The target is the YcgL domain-containing protein of Marinobacter guineae.

Target sequence: MTHHFAVCTNNEGFEASLEPRKLYQVVEDEAAASHGMMRIIDESGEDYLYPAQLFTRLELPETLEKQLSDVA

Starting nanobody, numbered sequentially along the chain: QVQLQESGGGLVQAGGSLRLSCAASGTTSSIDSMGWYRQAPGKEREFVAAIFRNGGTYYADSVKGRFTISRDNAKNTVYLQMNSLKPEDTAVYYCAVLVWDSDTSSYDDYWGQGTQVTVSS

Predicted starting complex, target first:
């Protein structure tokens, strides 16, 4: 399983589960991507579907990605 | 498997309204995303609107303020209320859903056969 991160740049319509400018883990899912969606581990700690346009994917240094994955 | 039944398309004059419906059957799993996509002749399919299990909605910029998506969870049905229709809204509209598949820990996608919307000037 590949872990990636994205920053929420827009939480309009999803204010209860997303905070803007906050970093979230992405779970890769081909079907979701084909619909323009991302699986995001949100504030609840569970993954849910969100429009991909709410986020910008991040290319992080390898050590930082590992540190963020271990904390979670 | 999941079957999608679309209805509500047709011919309407510019400035008019139509309401599309899409009923999903054949699953006991909750449907996490229900949405509408459209494809005009000679163009690629484009996103129109989606509604999510948590009630969140998302719209393409070209339809914001004119279209409203909603769902009836008891009927597993999604609706698209299309107001102030323009000739550029002419397209085949497709319903699409994402359903959680616990066997693969991933989503399965399902698409309807499409319904034609034609807006005359």
């Amino acid at each position: 399983m590949t872990h990636h991160f994205a920053v929420c740049t827009n939480n309009e319509g999803f204010e209860a589960s997303l905070e803007p400018r906050k970093l979230y883990q992405v779970v890769e899912d081909e079907a979701a991507a084909s619909h323009g969606m991302m699986r995001i581990i949100d504030e609840s700690g569970e993954d849910y579907l969100y429009p991909a346009q709410l986020f910008t994917r991040l290319e992080l240094p390898e050590t930082l990605e590992k540190q963020l994955s271990d904390v979670a | 498997q999941v079957q999608l039944q679309e209805s509500g398309g047709g011919l309407v004059q510019a400035g008019g309204s139509l309401r599309l419906s899409c009923a999903a059957s054949g699953t006991t799993s909750s449907i996490d995303s229900m949405g509408w996509y459209r494809q005009a002749p000679g163009k690629e399919r484009e996103f129109v609107a989606a509604i999510f299990r948590n009630g969140g909605t998302y719209y393409a910029d070209s339809v914001k303020g004119r279209f409203t998506i909603s769902r009836d969870n008891a009927k597993n049905t999604v609706y698209l209320q299309m107001n102030s229709l323009k000739p550029e809204d002419t397209a085949v509209y497709y319903c699409a859903v994402l359903v959680w598949d616990s066997d693969t820990s991933s989503y399965d996608d399902y698409w309807g056969q499409g319904t034609q919307v034609t807006v005359s000037s």

Every structure and binding outcome here comes from computation, and none has been measured.

## Candidate 1: positions 33 and 107

Given Ser33Phe in CDR1 and Tyr107Ile in CDR3, the variant is expected to fall far short of the starting design in binding the target. Ser33 only grazes target Met37 and Leu49, while Tyr107 lies against target Asp29, Arg39 and Leu49 and hydrogen-bonds to Asp29 through its backbone. The variant cannot be placed reliably on the target. A phenyl ring may crowd position 33, but neither substitution can be blamed alone, and both are dropped.

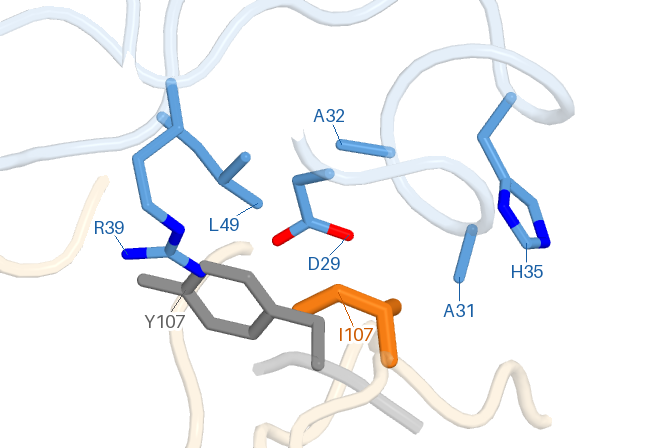
Tyr107Ile near target Asp29, Arg39 and Leu49, with the old side chain gray, the new one orange and target residues blue. Throughout, dashed lines are the polar contacts of just the one model drawn; the text counts only contacts that most of the models share.

## Candidate 2: positions 52 and 57

Judged against the starting design, the Phe52Pro and Thr57Leu variant's predicted hold on the target is neither firmer nor looser. In CDR2, Phe52 covers a hydrophobic patch of target Phe14, Met37, Leu49, Tyr50 and Pro51, of which proline keeps only Leu49. Thr57 brushes target Phe14, and leucine finds no lasting partner. New contacts may compensate: binder Asp32, Arg53 and Asn54 now meet target Leu49, Tyr48 and Phe14, respectively. The starting design stays.

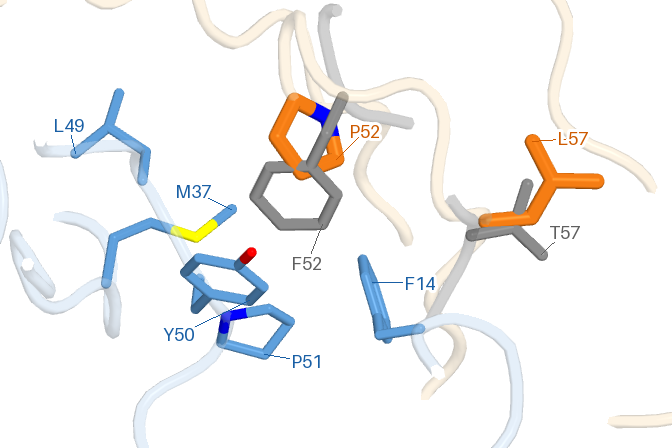
Phe52Pro and Thr57Leu with target Phe14, Met37, Leu49, Tyr50 and Pro51.

## Candidate 3: position 100

After Trp100Gln in CDR3, predicted affinity for the target improves. The tryptophan rests against target Arg39, whereas glutamine hydrogen-bonds to target Asp47, a natural partner for its amide. Binder Asp32 and Ser33 gain contact with target Leu49 and Met37, and framework Tyr37 adds a hydrogen bond to target His35. Binder Trp111 loses its own bond to His35, and CDR3 gives up some contact with target Ala31 and Ala32. The benefit may come from this wider resettling. Gln100 is carried forward.

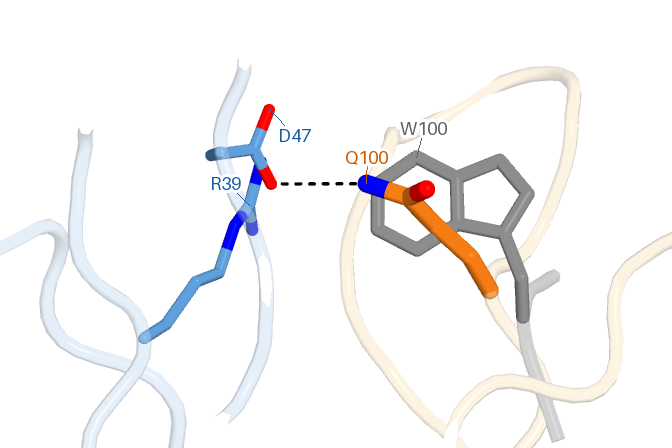
Trp100Gln with target Arg39 and Asp47.

## Candidate 4: positions 52 and 53

With Phe52Met and Arg53Gln in CDR2, the variant is expected to bind far less well than the best design so far. Phe52 spans the target's hydrophobic patch and Arg53 leans on target Tyr48, but the variant yields no trustworthy binding arrangement. Losing a rigid ring and a charged neighbor together may unsettle the loop, though their shares cannot be separated. Neither substitution is kept.

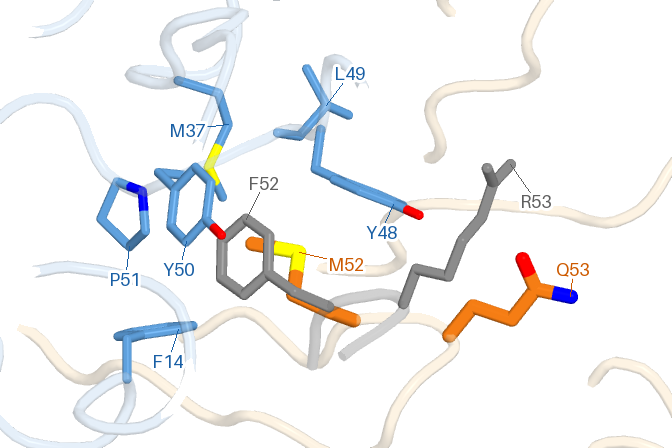
Phe52Met and Arg53Gln with target Phe14, Met37, Tyr48 and Leu49.

## Candidate 5: position 52

The Phe52Tyr variant's modelled hold on the target is about as firm as that of the best design so far. Tyrosine reproduces the phenylalanine's contacts with target Phe14, Met37, Leu49, Tyr50 and Pro51. The ring appears to do the work, with the added hydroxyl tolerated but finding no hydrogen bond to the target. Phe52 stays.

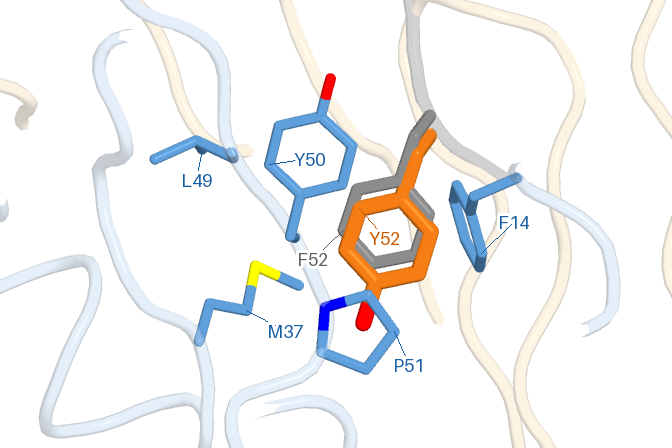
Phe52Tyr with target Phe14, Met37, Leu49, Tyr50 and Pro51.

## Candidate 6: positions 54 and 107

After Asn54Val in CDR2 and Tyr107Val in CDR3, computed affinity rises. Asn54 touches target Phe14 and hydrogen-bonds to target Ser17; valine gives up that bond and nestles among target Phe14, Tyr48 and Tyr50, aromatics that suit a nonpolar group. Val107 keeps the backbone bond to target Asp29 but shifts its side-chain contacts to the small helical residues Ala31 and Ala32.

Binder Asp32 and Lys64 form salt bridges with target Arg39 and Glu12, and binder Ser106 meets target Asp29, while Gln100 loses its bond to target Asp47. Both valines are carried forward, sharing the credit.

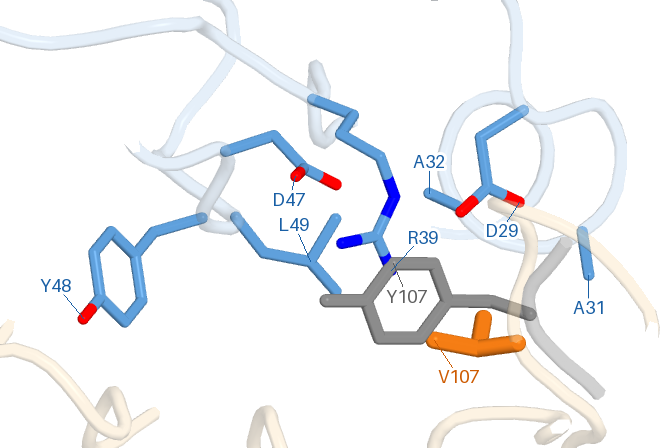
Tyr107Val with target Asp29, Ala31, Ala32, Arg39 and Leu49.

## Candidate 7: position 54

Given Val54Met in CDR2, the variant is predicted to fall short of the best design so far. Methionine retains target Tyr48 but loses Phe14 and Tyr50, suggesting that a long, flexible chain fits this aromatic cluster less well than a compact, branched one. Binder Gln100 regains its bond to target Asp47, apparently without making up the difference. Val54 stays.

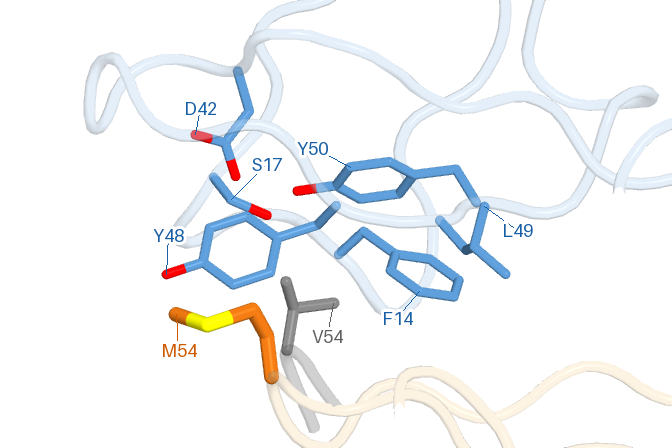
Val54Met with target Phe14, Tyr48 and Tyr50.

## Candidate 8: positions 33 and 98

Judged against the best design so far, the Ser33Asn and Leu98Thr variant's predicted hold is much looser. In CDR3, Leu98 bridges target His35, Met37 and Leu49, while the shorter, more polar threonine reaches only Met37. In CDR1, asparagine weakens the serine's contact with that same methionine. Binder Asp32 loses its salt bridge, and binder Tyr37 loses contact with target His35, despite new contacts from CDR2. Either substitution could be responsible, and both are dropped.

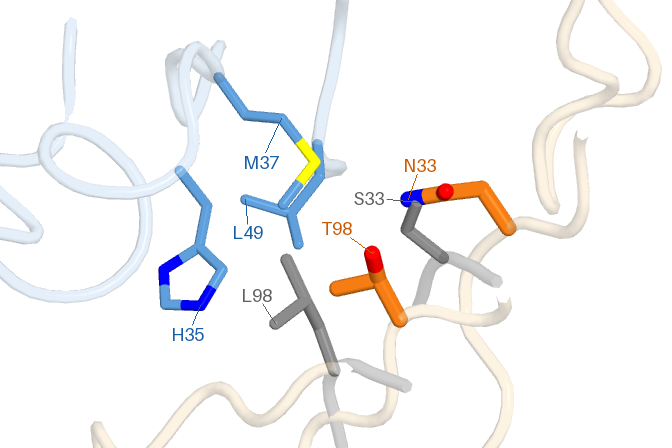
Leu98Thr and Ser33Asn with target His35, Met37 and Leu49.

## Candidate 9: position 53

After Arg53Ile in CDR2, predicted affinity is essentially unchanged. Both side chains lie against target Tyr48, so the arginine's charge seems dispensable there. Binder Val107 picks up target Leu49, while the salt bridge from binder Lys64 to target Glu12 disappears. Arg53 is retained.

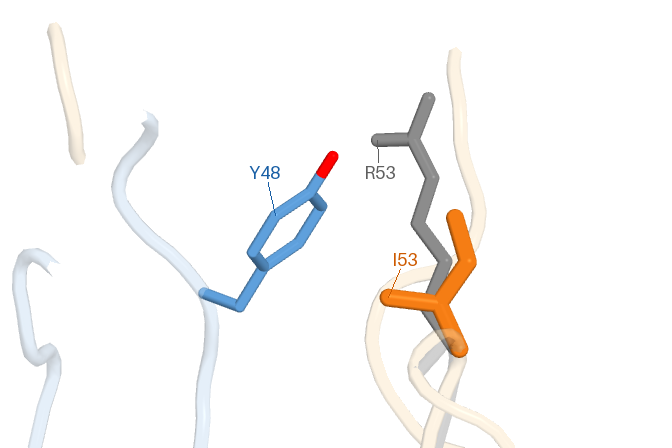
Arg53Ile with target Tyr48.

## Candidate 10: position 100

Given Gln100Trp in CDR3, the variant is expected to surpass the best design so far. Gln100 by now only skims target Arg39 and Asp47, whereas the restored indole lies against Arg39, a favorable pairing of aromatic ring and cation. Binder Val107 gains target Leu49, although the Lys64 salt bridge and binder Ser105's backbone bond to Arg39 are lost.

This reverses candidate 3, so the preference at position 100 apparently depends on its surroundings, which now include both valines. Trp100 is carried forward.

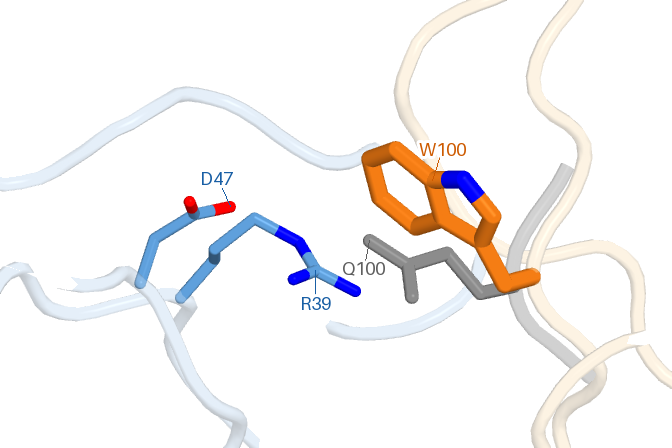
Gln100Trp with target Arg39 and Asp47.

## Candidate 11: position 32

With Asp32Phe in CDR1, the modelled hold is looser than that of the best design so far. The aspartate forms a salt bridge with target Arg39 and touches target Leu49. Phenylalanine keeps Leu49 and adds Tyr48 but cannot pair with the charge, and binder Val107 slips off target Ala32. The salt bridge seems worth more than the extra hydrophobic contact. Asp32 stays.

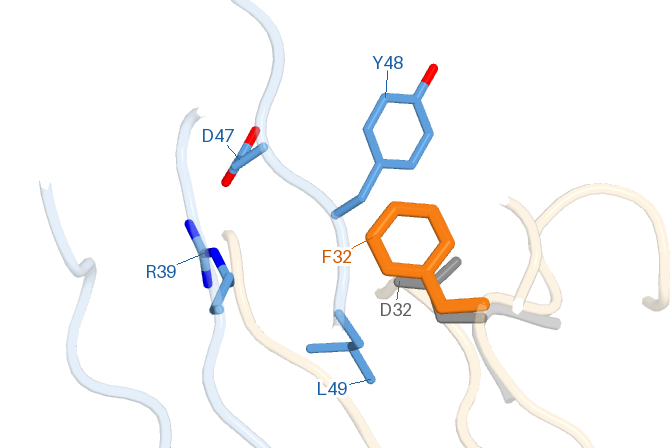
Asp32Phe with target Arg39, Tyr48 and Leu49.

## Candidate 12: position 54

After Val54Ile in CDR2, computed affinity stays about level. Isoleucine preserves the contacts with target Phe14, Tyr48 and Tyr50 and extends to Ser17. Like valine and unlike methionine, it branches close to the backbone, which may be the shape this cluster accepts. Val54 is kept.

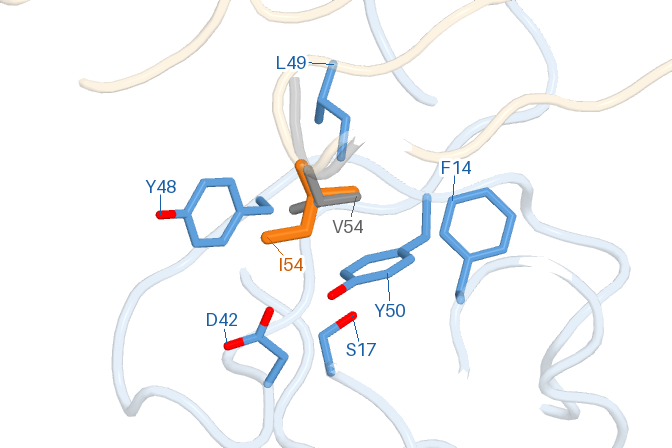
Val54Ile with target Phe14, Ser17, Tyr48 and Tyr50.

## Candidate 13: position 56

Given Gly56Arg in CDR2, the variant is expected to fall far behind the best design so far. The glycine makes only glancing contact with target Gly13 and Phe14, yet with arginine no dependable complex emerges. There may be no room for a long side chain beside that target loop, or CDR2 may need glycine's backbone freedom. Gly56 stays.

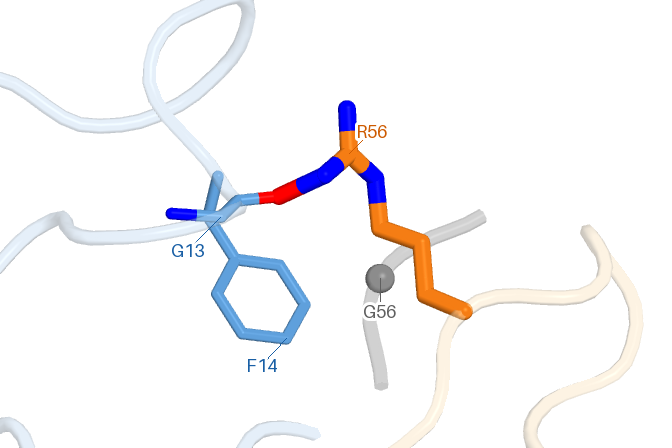
Gly56Arg with target Gly13 and Phe14.

## Candidate 14: position 109

Against the best design so far, the Asp109Ser variant's predicted hold is neither firmer nor looser. At this CDR3 position, both residues touch target His35 and hydrogen-bond to it. A small polar group appears sufficient, with no need for a negative charge. Asp109 is retained.

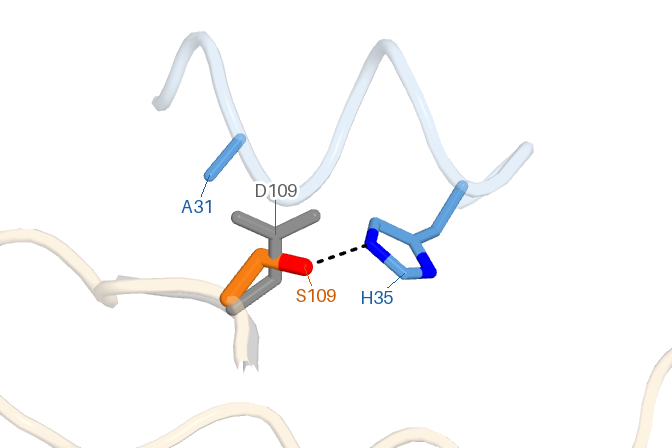
Asp109Ser with target Ala31 and His35.

## Candidate 15: position 109

After Asp109Pro, predicted affinity is reduced. Proline still touches target His35 but loses the hydrogen bond that aspartate and serine both make. Binder Tyr37 also loses a bond and close contact with His35, and binder Ser33 leaves target Met37. The missing polar group, the constrained backbone or both may disturb this part of the interface. Asp109 stays.

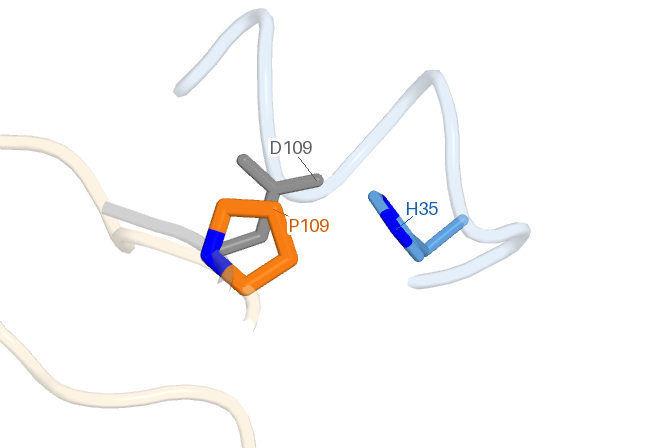
Asp109Pro with target His35.

## Candidate 16: position 52

Given Phe52Asn in CDR2, the variant is expected to bind far more weakly than the best design so far. Asparagine exchanges the ring's broad hydrophobic coverage for a hydrogen bond to the backbone of target Leu49. Binder Val54 also loses target Phe14, and binder Ser33 loses target Met37. A polar amide seems poorly suited to this patch, and the compensation suggested for proline in candidate 2 is not evident. Phe52 is kept.

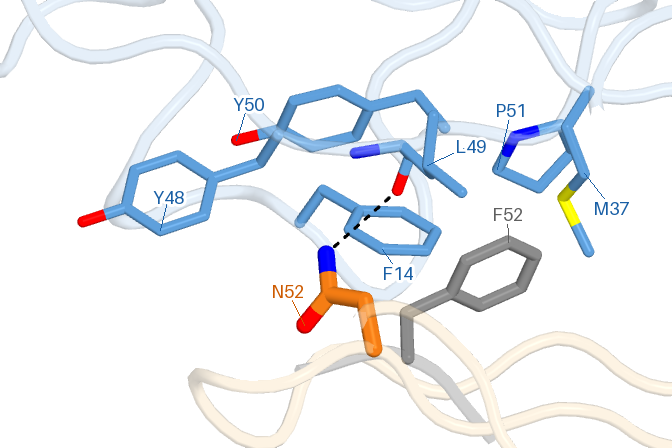
Phe52Asn with target Phe14, Met37, Leu49, Tyr50 and Pro51.

## Candidate 17: position 98

The Leu98Tyr variant's computed hold is much looser than that of the best design so far. This CDR3 tyrosine still meets target His35 and Met37 but misses Leu49, while binder Ser33 and Tyr37 lose contacts with Met37 and His35, respectively. Together with the threonine variant, this suggests a site fitted to a medium-sized aliphatic group. Leu98 stays.

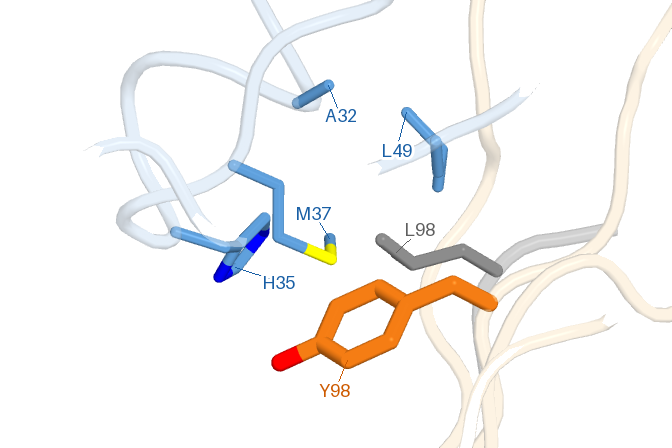
Leu98Tyr with target His35, Met37 and Leu49.

## Candidate 18: positions 33 and 53

After Ser33Asn in CDR1 and Arg53Lys in CDR2, predicted affinity drops sharply. Local contacts explain little: asparagine still touches target Met37, and lysine meets target Tyr48, which the arginine now only grazes. Binder Tyr37, however, loses close contact with target His35 and its bond to that residue's backbone. Since position 53 tolerates isoleucine and every enlargement of Ser33 accompanies a large loss, Asn33 is the likelier cause, though it is not tested alone. Both are dropped.

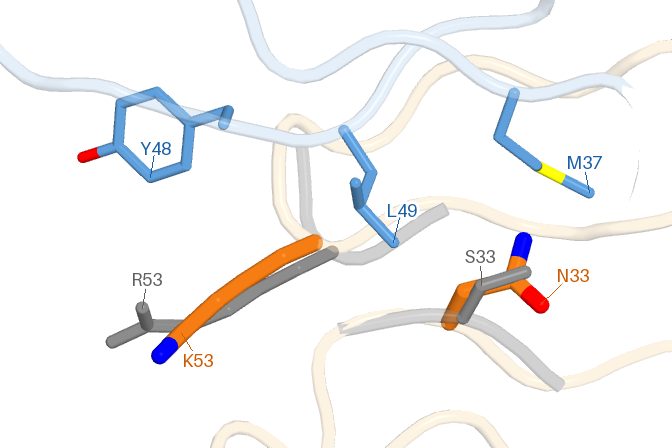
Ser33Asn and Arg53Lys with target Met37, Tyr48 and Leu49.

## Candidate 19: positions 52 and 58

Given Phe52Met and Tyr58Trp in CDR2, the variant is expected to fall short of the best design so far. Methionine covers most of the phenylalanine's patch but misses target Leu49. Tryptophan keeps the tyrosine's contacts with target Pro51 and Gln53 and adds Gly36 and Met37. Losing Leu49 may outweigh that wider reach, but the two effects are not isolated. Neither substitution is kept.

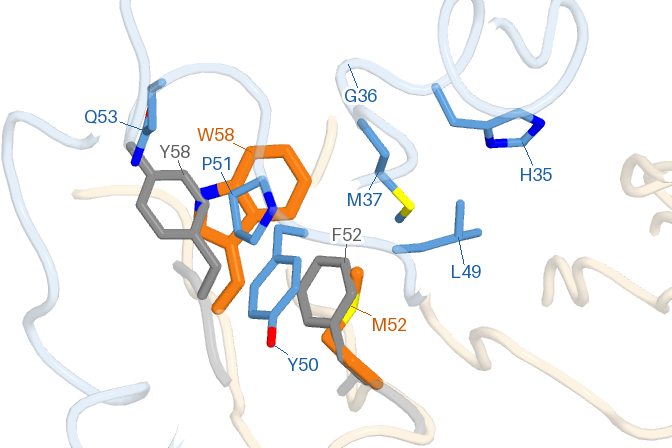
Phe52Met and Tyr58Trp with target Gly36, Met37, Leu49, Pro51 and Gln53.

## The resulting design and what the target favors

The best design overall is candidate 10, which differs from the start only by Asn54Val and Tyr107Val. It is predicted to bind far better than the starting nanobody, and its interface is modelled with confidence.

Final sequence: QVQLQESGGGLVQAGGSLRLSCAASGTTSSIDSMGWYRQAPGKEREFVAAIFRVGGTYYADSVKGRFTISRDNAKNTVYLQMNSLKPEDTAVYYCAVLVWDSDTSSVDDYWGQGTQVTVSS

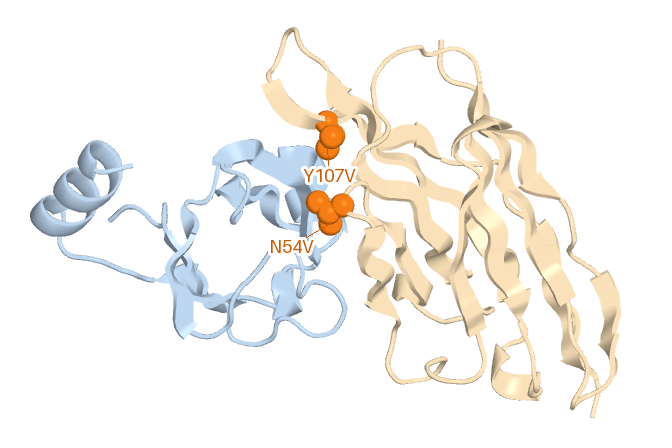
The whole final complex, with the target pale blue, the binder pale orange and the side chains that differ from the start as orange spheres.

The predictions favor a closely fitted hydrophobic center. Binder position 52 is well served by phenylalanine or tyrosine over target Phe14, Met37, Leu49, Tyr50 and Pro51, although proline is tolerated alongside Leu57. Position 54 suits valine or isoleucine among target Phe14, Tyr48 and Tyr50, and position 98 suits leucine between target His35, Met37 and Leu49. Binder Tyr58 extends this surface to target Pro51 and Gln53.

Around that center, the models favor binder Asp32 and, with both valines present, Trp100 against target Arg39. Binder Val107 fits target Ala31 and Ala32 while its backbone bonds to Asp29. Target His35 is held by framework Tyr37 and Trp111 and by a small hydrogen-bonding residue at binder position 109. Loss of Tyr37 contacts there recurs among variants predicted to be weaker.

Position 53 and the charge at 109 offer some freedom. The predictions argue against phenylalanine at 32, asparagine at 52, methionine at 54, arginine in place of Gly56, tyrosine at 98 and proline at 109. They also discourage enlarging Ser33 or shortening Leu98, though that evidence comes only from paired substitutions.